Biochemist: The target is a lactococcin 972 family bacteriocin: MKIKTLVAAAVVGVAALMPSASQAATAATGGFYWSPDGGAQSASLNDPRSGHCYTLRGTHPPFYAMNATDRTARYYSSAGCSGYRGSVAPGMSGNVTRYVKFG

The starting nanobody, numbered sequentially along its chain, is: QVQLVESGGGLVQAGASLRLSCAASGSFSWDSILQIGWYRQAPGKQRELVAAINPRDGRINYADSVKGRFTISRDRAKNMVYLQMNSLKPEDTAVYYCNFFRLIGGKFNNSWGQGTQVTVSS

Predicted complex (target, then binder):
Amino acid sequence: MKIKTLVAAAVVGVAALMPSASQAATAATGGFYWSPDGGAQSASLNDPRSGHCYTLRGTHPPFYAMNATDRTARYYSSAGCSGYRGSVAPGMSGNVTRYVKFG
Amino acid sequence: QVQLVESGGGLVQAGASLRLSCAASGSFSWDSILQIGWYRQAPGKQRELVAAINPRDGRINYADSVKGRFTISRDRAKNMVYLQMNSLKPEDTAVYYCNFFRLIGGKFNNSWGQGTQVTVSS
């Protein structure tokens, strides 16, 4: 009697029959703006990807930045976003390092 | 140019409420504004952010010291921004400033009002 095999197949079949749920949005909505040279000129990231490490262009970090996205901007001391240093909440401004990740 | 004028400040006792208003006039586009903010500056202290709203999507943030007591809002038709301040404490005593943070031609632009004094006595 093959009840355990049927149960395993039903579990796999149920998983295969479950609707393909869209993953949570993989991008922030809105713009992230910073001063690359310390003046009024701005640079931007539009709808930045969650979890992706961005290297901000500019001559003198830390950069004054405005996080006009719907996700927290986390900033780091090292390339590839290692060495967490702090965050800028949605709708807030602050000084950030060169390496920034959203979400 | 946008001009901002705050009103509604005054002397009140602790526990009272006040509603500040910020009238915006002149030529501007709501779409150019990244943040509307209320800031405050107490004597001998640096100016600090109290409340902010992103006018494009309505997201709102508050300083921890005012969460649950203050509410920022706006009326686009009247070009008004408001700060409802409830359960006021003596440490809320400050000059309150309205601020528009805009991008104009890709450049940061901050506009400030002249401020309105709020004094909370114990």

Structural biologist: All structures and outcomes here are computed predictions, and none is confirmed by experiment.

Biochemist: What does N61D+G106K do to the nanobody?

Structural biologist: Its Asn61, in CDR2, has no steady partner, and Gly106, in CDR3, grazes target Ala40. The pair is predicted to weaken binding. The candidate has no reliable pose, so contacts cannot explain why, and the start remains the parent sequence.

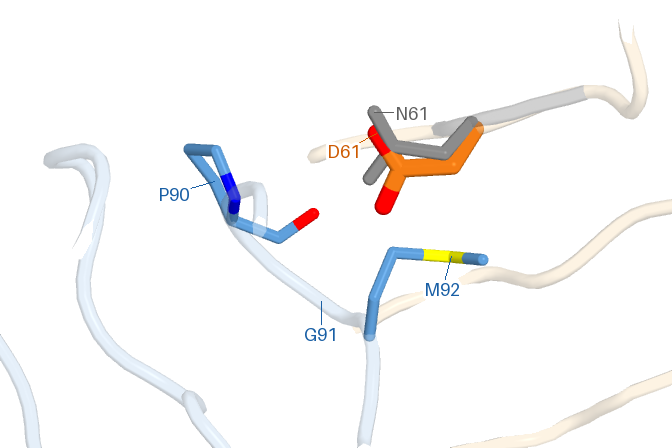
N61D overlaid on the parent's pose near target Pro90, Gly91 and Met92, with the old side chain gray, the new one orange and target residues blue. Dashes in these pictures mark polar contacts in a single prediction; some don't hold up in repeat predictions, and the text doesn't count them.

Biochemist: What about L34I+F101L?

Structural biologist: Leu34 in CDR1 rests on target Tyr33, and Phe101 in CDR3 on target Met66. These edits are predicted to strengthen binding, giving a new parent sequence. Both contacts persist, and Ile34 also reaches Met66. The pose shifts: binder Asn54 hydrogen-bonds to the target's Ala68 backbone, and binder Lys107 meets target Ala40 and Gln41. Reshaped hydrophobic packing may seat the loops better, though neither edit can be credited alone.

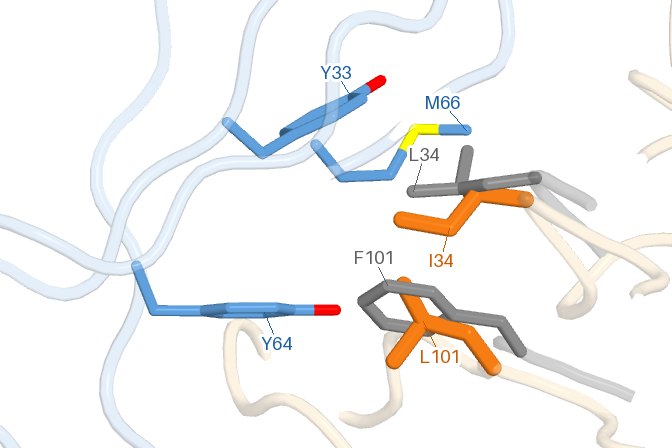
L34I+F101L beside target Tyr33, Tyr64 and Met66.

Biochemist: And I34L+D57W?

Structural biologist: Ile34 touches target Tyr33 and Met66, while Asp57 in CDR2 has no consistent contact. This candidate is predicted to diminish binding sharply and is dropped. Its placement is uncertain, and the two effects cannot be separated.

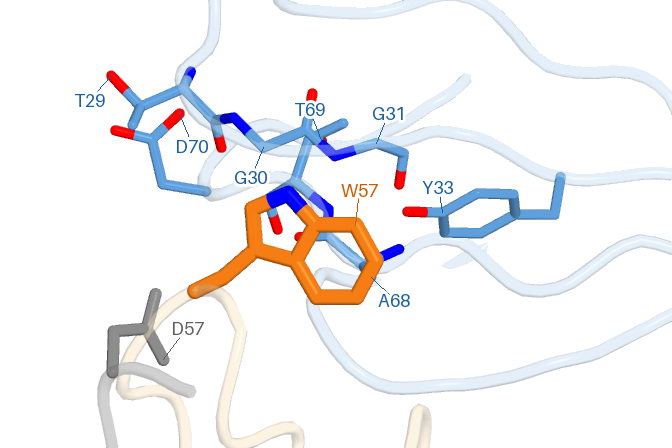
D57W overlaid on the parent's pose near target Thr29, Gly30, Gly31 and Tyr33.

Biochemist: How does K107R fare?

Structural biologist: Lys107 in CDR3 lies against target Ala40 and Gln41. Arginine is predicted to weaken binding greatly, so lysine stays. No dependable pose emerges, but since the charge is preserved, the broader guanidinium group may fit poorly in this parent sequence.

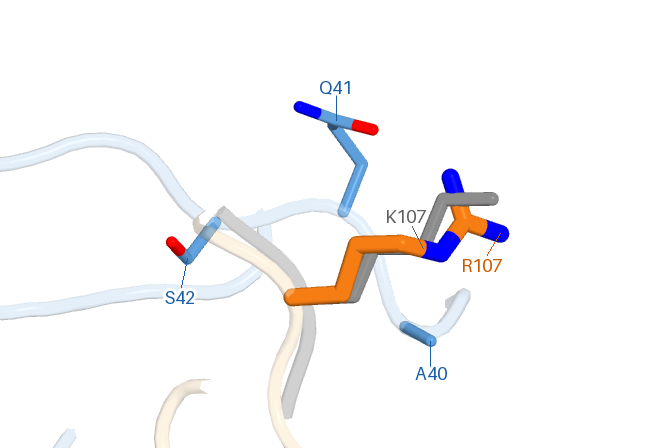
K107R overlaid on the parent's pose beside target Ala40, Gln41 and Ser42.

Biochemist: And K107N?

Structural biologist: It replaces the same lysine on target Ala40 and Gln41, and is also predicted to weaken binding greatly. Without a trustworthy pose, I can only suggest that asparagine is too short to reproduce lysine's packing.

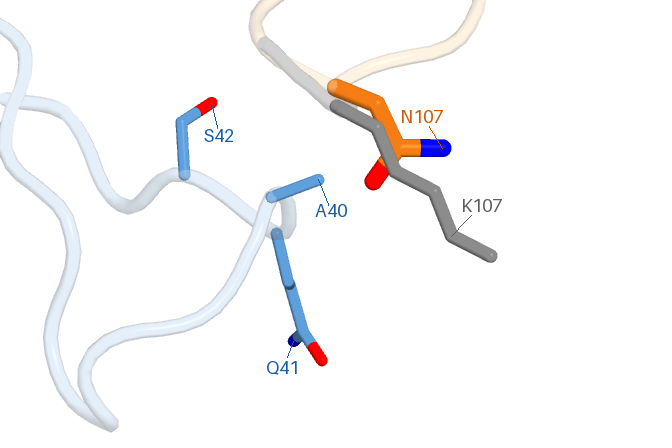
K107N beside target Ala40, Gln41 and Ser42.

Biochemist: What happens with Q35R+R59S?

Structural biologist: Gln35 in CDR1 touches target Met66 and hydrogen-bonds to the Gly91 backbone, while Arg59 in CDR2 meets target Asp70. The pair is predicted to diminish binding severely and is discarded. The pose is unresolved, though a charge beside the nonpolar methionine could be costly.

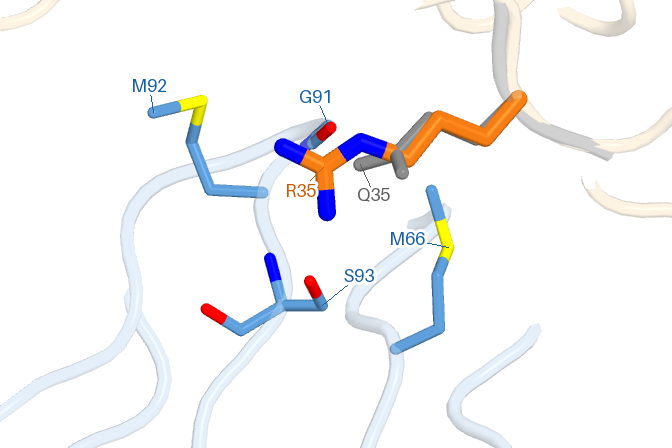
Q35R overlaid on the parent's pose near target Met66, Gly91 and Met92.

Biochemist: What does F108L do?

Structural biologist: Phe108 in CDR3 nestles among target Tyr33, Trp34, Ser35, Ser42 and Tyr64, and shares a backbone hydrogen bond with target Ala40. Leucine is predicted to weaken binding substantially, so the parent sequence stands. There is no convincing pose, but in this setting a smaller side chain may underfill the aromatic patch.

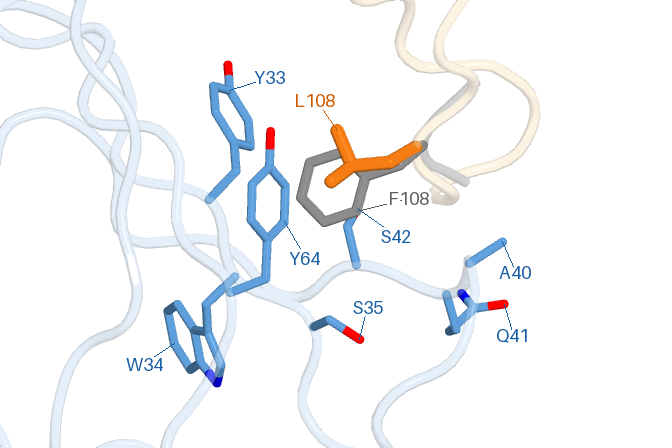
F108L overlaid on the parent's pose among target Tyr33, Trp34, Ser42 and Tyr64.

Biochemist: How about R59H+G106W?

Structural biologist: Arg59 contacts target Asp70, and the backbone of Gly106 hydrogen-bonds to both the backbone and side chain of target Ser42. The candidate is predicted to diminish binding sharply and is set aside. It cannot be placed reliably. Glycine may permit a close backbone approach that tryptophan obstructs, although R59H could also contribute.

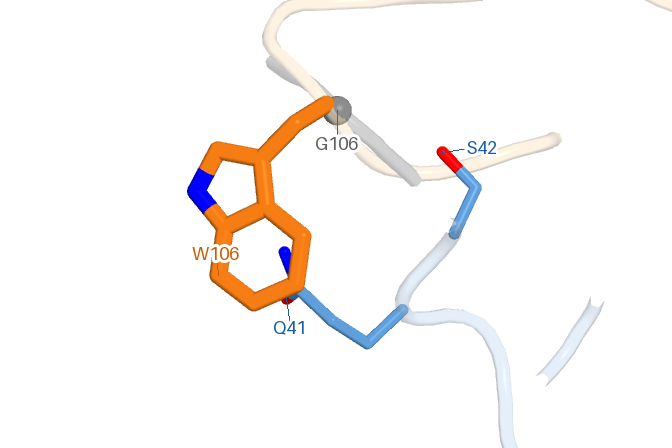
G106W overlaid on the parent's pose beside target Gln41 and Ser42.

Biochemist: And L103Y+F108Y?

Structural biologist: Leu103 in CDR3 leans on target Tyr33, and Phe108 occupies the patch around target Tyr33, Trp34 and Tyr64. The tyrosines are predicted to weaken binding greatly, and neither is kept. With no clear pose, crowding or buried hydroxyl groups are only possible explanations.

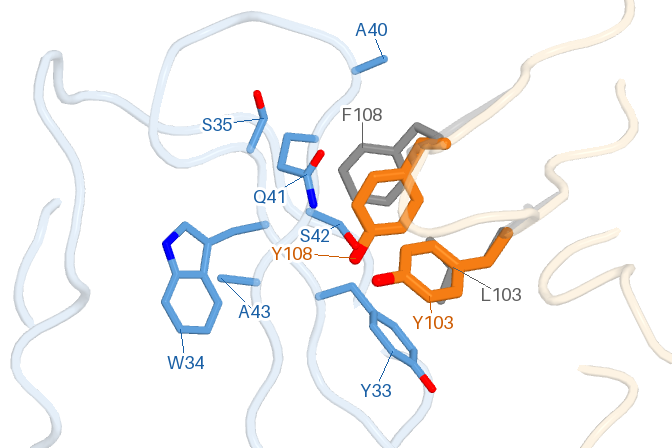
L103Y+F108Y overlaid on the parent's pose near target Tyr33, Trp34, Ser35 and Ser42.

Biochemist: What about D57W+L101F+K107R+F108L?

Structural biologist: Asp57 lacks a steady partner, Leu101 touches target Met66, Lys107 lies on target Ala40 and Gln41, and Phe108 sits in the aromatic patch. Together the edits are predicted to boost binding greatly, and this becomes the parent sequence.

In a shifted pose, Trp57 covers target Thr29, Gly30, Gly31 and Tyr33 and hydrogen-bonds to Asp47. Phe101 spans target Tyr33 and Met66, Arg107 retains target Ala40, and Leu108 touches target Tyr33, Trp34, Ser42 and Tyr64. The binder's framework Tyr39 gains target Met92 and a hydrogen bond to the Gly91 backbone, and binder Asn110 bonds to target Tyr64. Meanwhile, binder Leu49, Asn54 and Asn61 lose contacts with target Met92, Ala68 and Pro90, respectively.

The target's glycines plausibly offer a flat bed for an indole ring. Yet three of these edits appear in earlier losing candidates, so the benefit probably depends on the combination and its new pose.

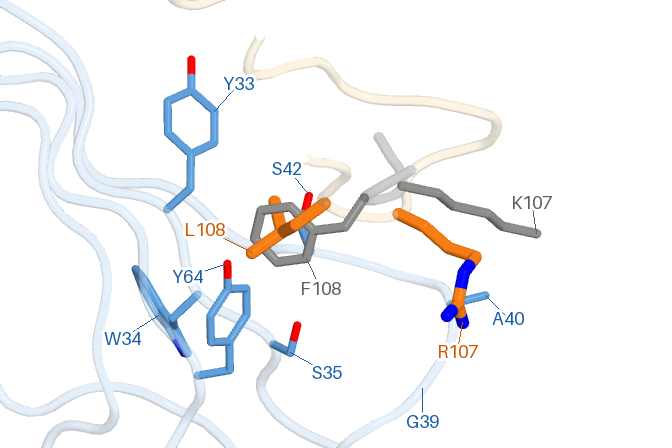
K107R+F108L with target Tyr33, Trp34, Gly39, Ala40 and Tyr64.

Biochemist: What does I34L do here?

Structural biologist: Ile34 rests on target Tyr33. Leucine is predicted to diminish binding severely, so isoleucine stays. Leu34 still touches Tyr33, but binder Gln35 loses its bond to target Gly91, and binder Trp57 loses target Thr29 and the Asp47 bond. Isoleucine's branching near the backbone may help position those neighbors.

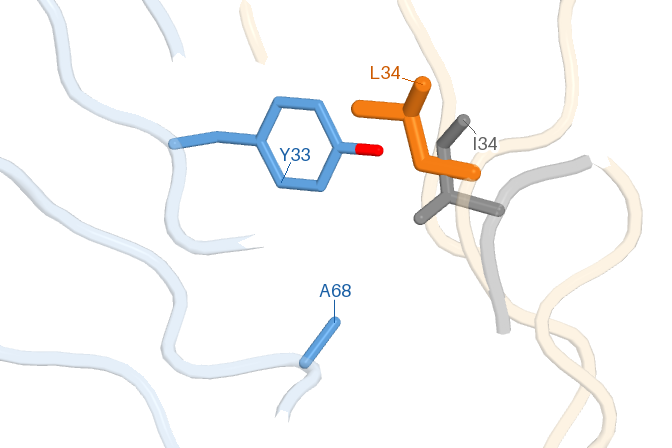
I34L beside target Tyr33 and Ala68.

Biochemist: How does W57I+L108F fare?

Structural biologist: Trp57 covers the target's Thr29 to Gly31 stretch and Tyr33 and bonds to Asp47, while Leu108 fills the aromatic patch. The pair is predicted to weaken binding greatly and is dropped. Ile57 touches target Ala68 and Thr69 instead. Phe108 regains target Ser35 and the Ala40 backbone bond, but binder Asn110 loses its bond to target Tyr64, and binder Tyr39 and Arg59 lose packing. Both removing the indole and enlarging residue 108 could matter.

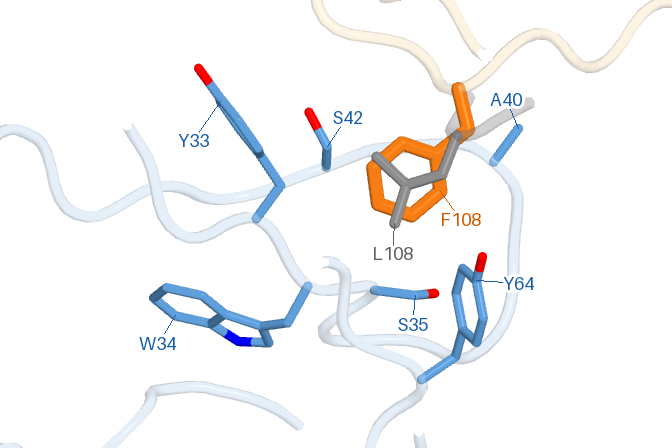
L108F among target Tyr33, Trp34, Ser35, Ala40 and Tyr64.

Biochemist: And Q35L?

Structural biologist: Gln35 contacts target Met66 and hydrogen-bonds to the Gly91 backbone. Leucine is predicted to strengthen binding and joins the parent sequence. It gives up that bond and settles against target Ala68 and Gly91. Binder Asn54 recovers its bond to the Ala68 backbone, and binder Tyr39 and Trp57 add packing against target Gly91 and Asp47, respectively, though binder Arg59 leaves target Asp70. A snug nonpolar fit seems to outweigh the lost bond.

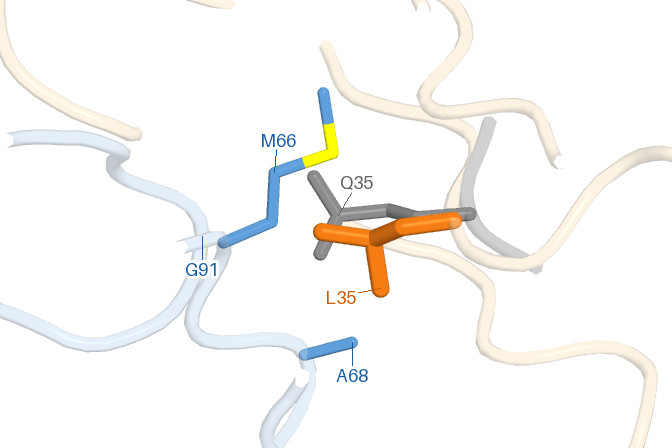
Q35L beside target Met66, Ala68 and Gly91.

Biochemist: What happens with I34V+F101L+G105N+N110K?

Structural biologist: Ile34 touches target Tyr33, and Phe101 now spans target Met66, Gly91 and Met92. Gly105 brushes target Ala40, while Asn110 bonds to target Tyr64 and touches Met66. The candidate is predicted to diminish binding sharply and is discarded.

Val34 keeps Tyr33, but Leu101 keeps only Met66. The Asn105 backbone bonds to target Gln41, Lys110 bonds to target Ser93, and binder Arg59 forms a salt bridge with target Asp70. However, binder Leu35 loses target Gly91, and binder Trp57 loses target Gly30 and Gly31. The new polar contacts apparently cannot repay the lost packing.

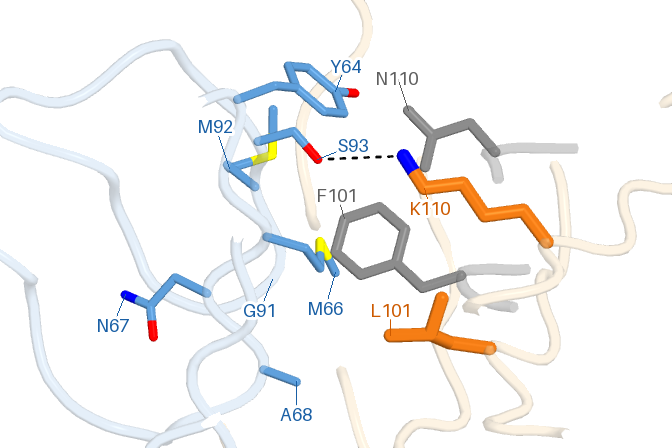
F101L+N110K near target Tyr64, Met66, Gly91, Met92 and Ser93.

Biochemist: What about L108F alone?

Structural biologist: Leu108 contacts target Tyr33, Trp34, Ser42, Tyr64 and now Met66. Phenylalanine is predicted to weaken binding greatly, so leucine remains. The ring keeps all those partners except Met66, but binder Trp57 loses target Gly31 and the Asp47 bond, and binder Phe101 loses target Gly91. An earlier parent sequence prefers phenylalanine, so the size that fits probably depends on the pose.

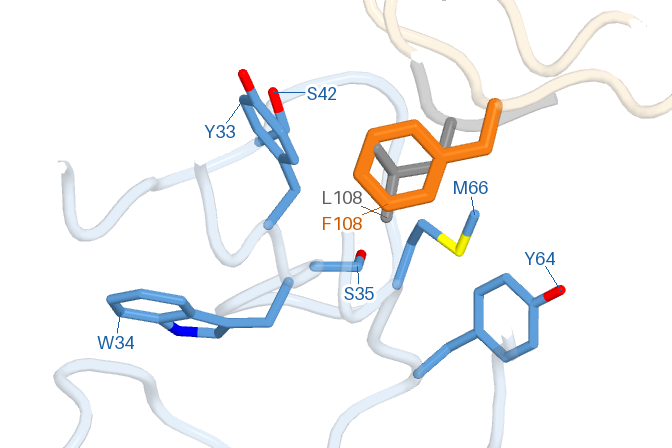
L108F among target Tyr33, Trp34, Tyr64 and Met66.

Biochemist: And L108P?

Structural biologist: This replaces the same leucine in the aromatic patch. It is predicted to diminish binding severely and is not kept. Pro108 only skims target Ser35 and Tyr64, binder Leu35 loses target Ala68 and Gly91, and binder Phe101 also loses Gly91. Proline probably lacks the reach and may distort the loop.

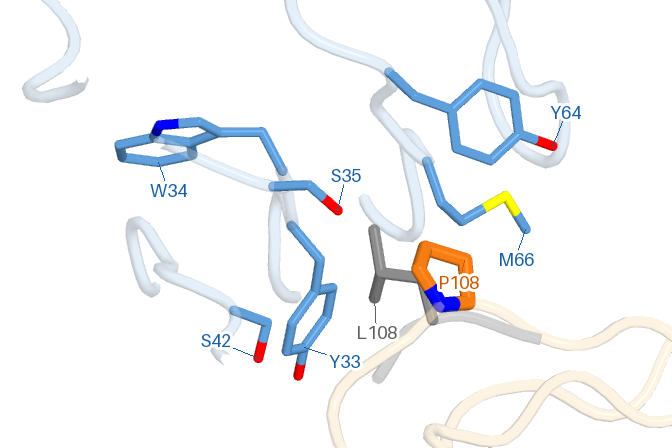
L108P among target Tyr33, Trp34, Ser35 and Tyr64.

Biochemist: How does I34P+F101L fare?

Structural biologist: Ile34 sits on target Tyr33, and Phe101 on target Met66, Gly91 and Met92. The pair is predicted to weaken binding greatly and is dropped. In a shifted pose, both new residues touch Tyr33, and Leu101 keeps Met66. Binder Leu35, Tyr39 and Asn54 lose contacts with target Gly91, Met92 and Ala68, respectively. A constrained CDR1, the missing ring or both may unseat this side of the interface.

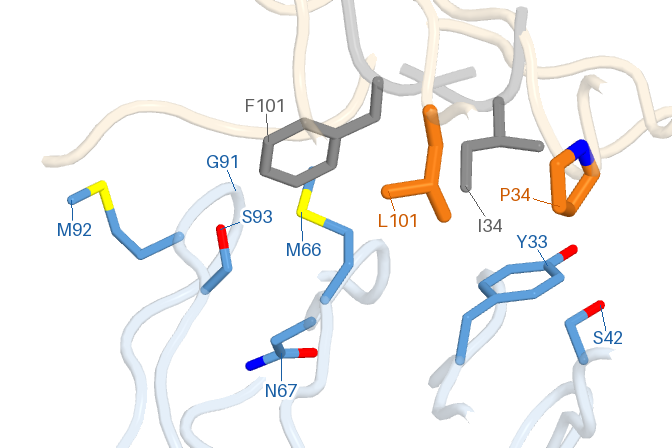
I34P+F101L near target Tyr33, Met66, Gly91 and Met92.

Biochemist: Which candidate comes out best overall?

Structural biologist: The one carrying L34I+Q35L+D57W+K107R+F108L relative to the start. That set is predicted to strengthen binding greatly, with a confidently modelled interface. Its sequence is: QVQLVESGGGLVQAGASLRLSCAASGSFSWDSIILIGWYRQAPGKQRELVAAINPRWGRINYADSVKGRFTISRDRAKNMVYLQMNSLKPEDTAVYYCNFFRLIGGRLNNSWGQGTQVTVSS

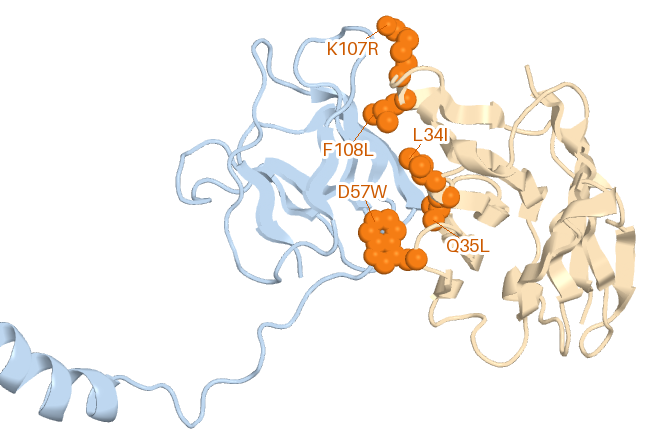
The whole final complex, with the target pale blue, the binder pale orange and side chains that differ from the start as orange spheres.

Biochemist: So what does this target want from a binder?

Structural biologist: The predictions favor closely fitted hydrophobic side chains against the target's strands. On the binder, that means β-branched Ile34 on target Tyr33, nonpolar Leu35 on target Ala68 and Gly91, and Leu108 among target Tyr33, Trp34, Tyr64 and Met66. Single edits support each of these. Aromatic Trp57 over target Gly30 and Gly31, and Phe101 over target Met66, Gly91 and Met92, are supported only in combinations.

Hydrogen bonds surround that core, from binder Tyr39, Asn54, Gly106, Arg107 and Asn110 to target Gly91, Ala68, Ser42, Gly39 and Tyr64, respectively.

In this pose, the predictions argue against leucine at binder position 34, phenylalanine or proline at 108, and trading packing for extra polar contacts. Large residues at 106 also look unfavorable, though they appear only in paired edits. These preferences depend on context: Arg107 and Leu108 are each predicted to weaken binding when added alone to an earlier parent sequence, yet are favored together with Trp57 and Phe101.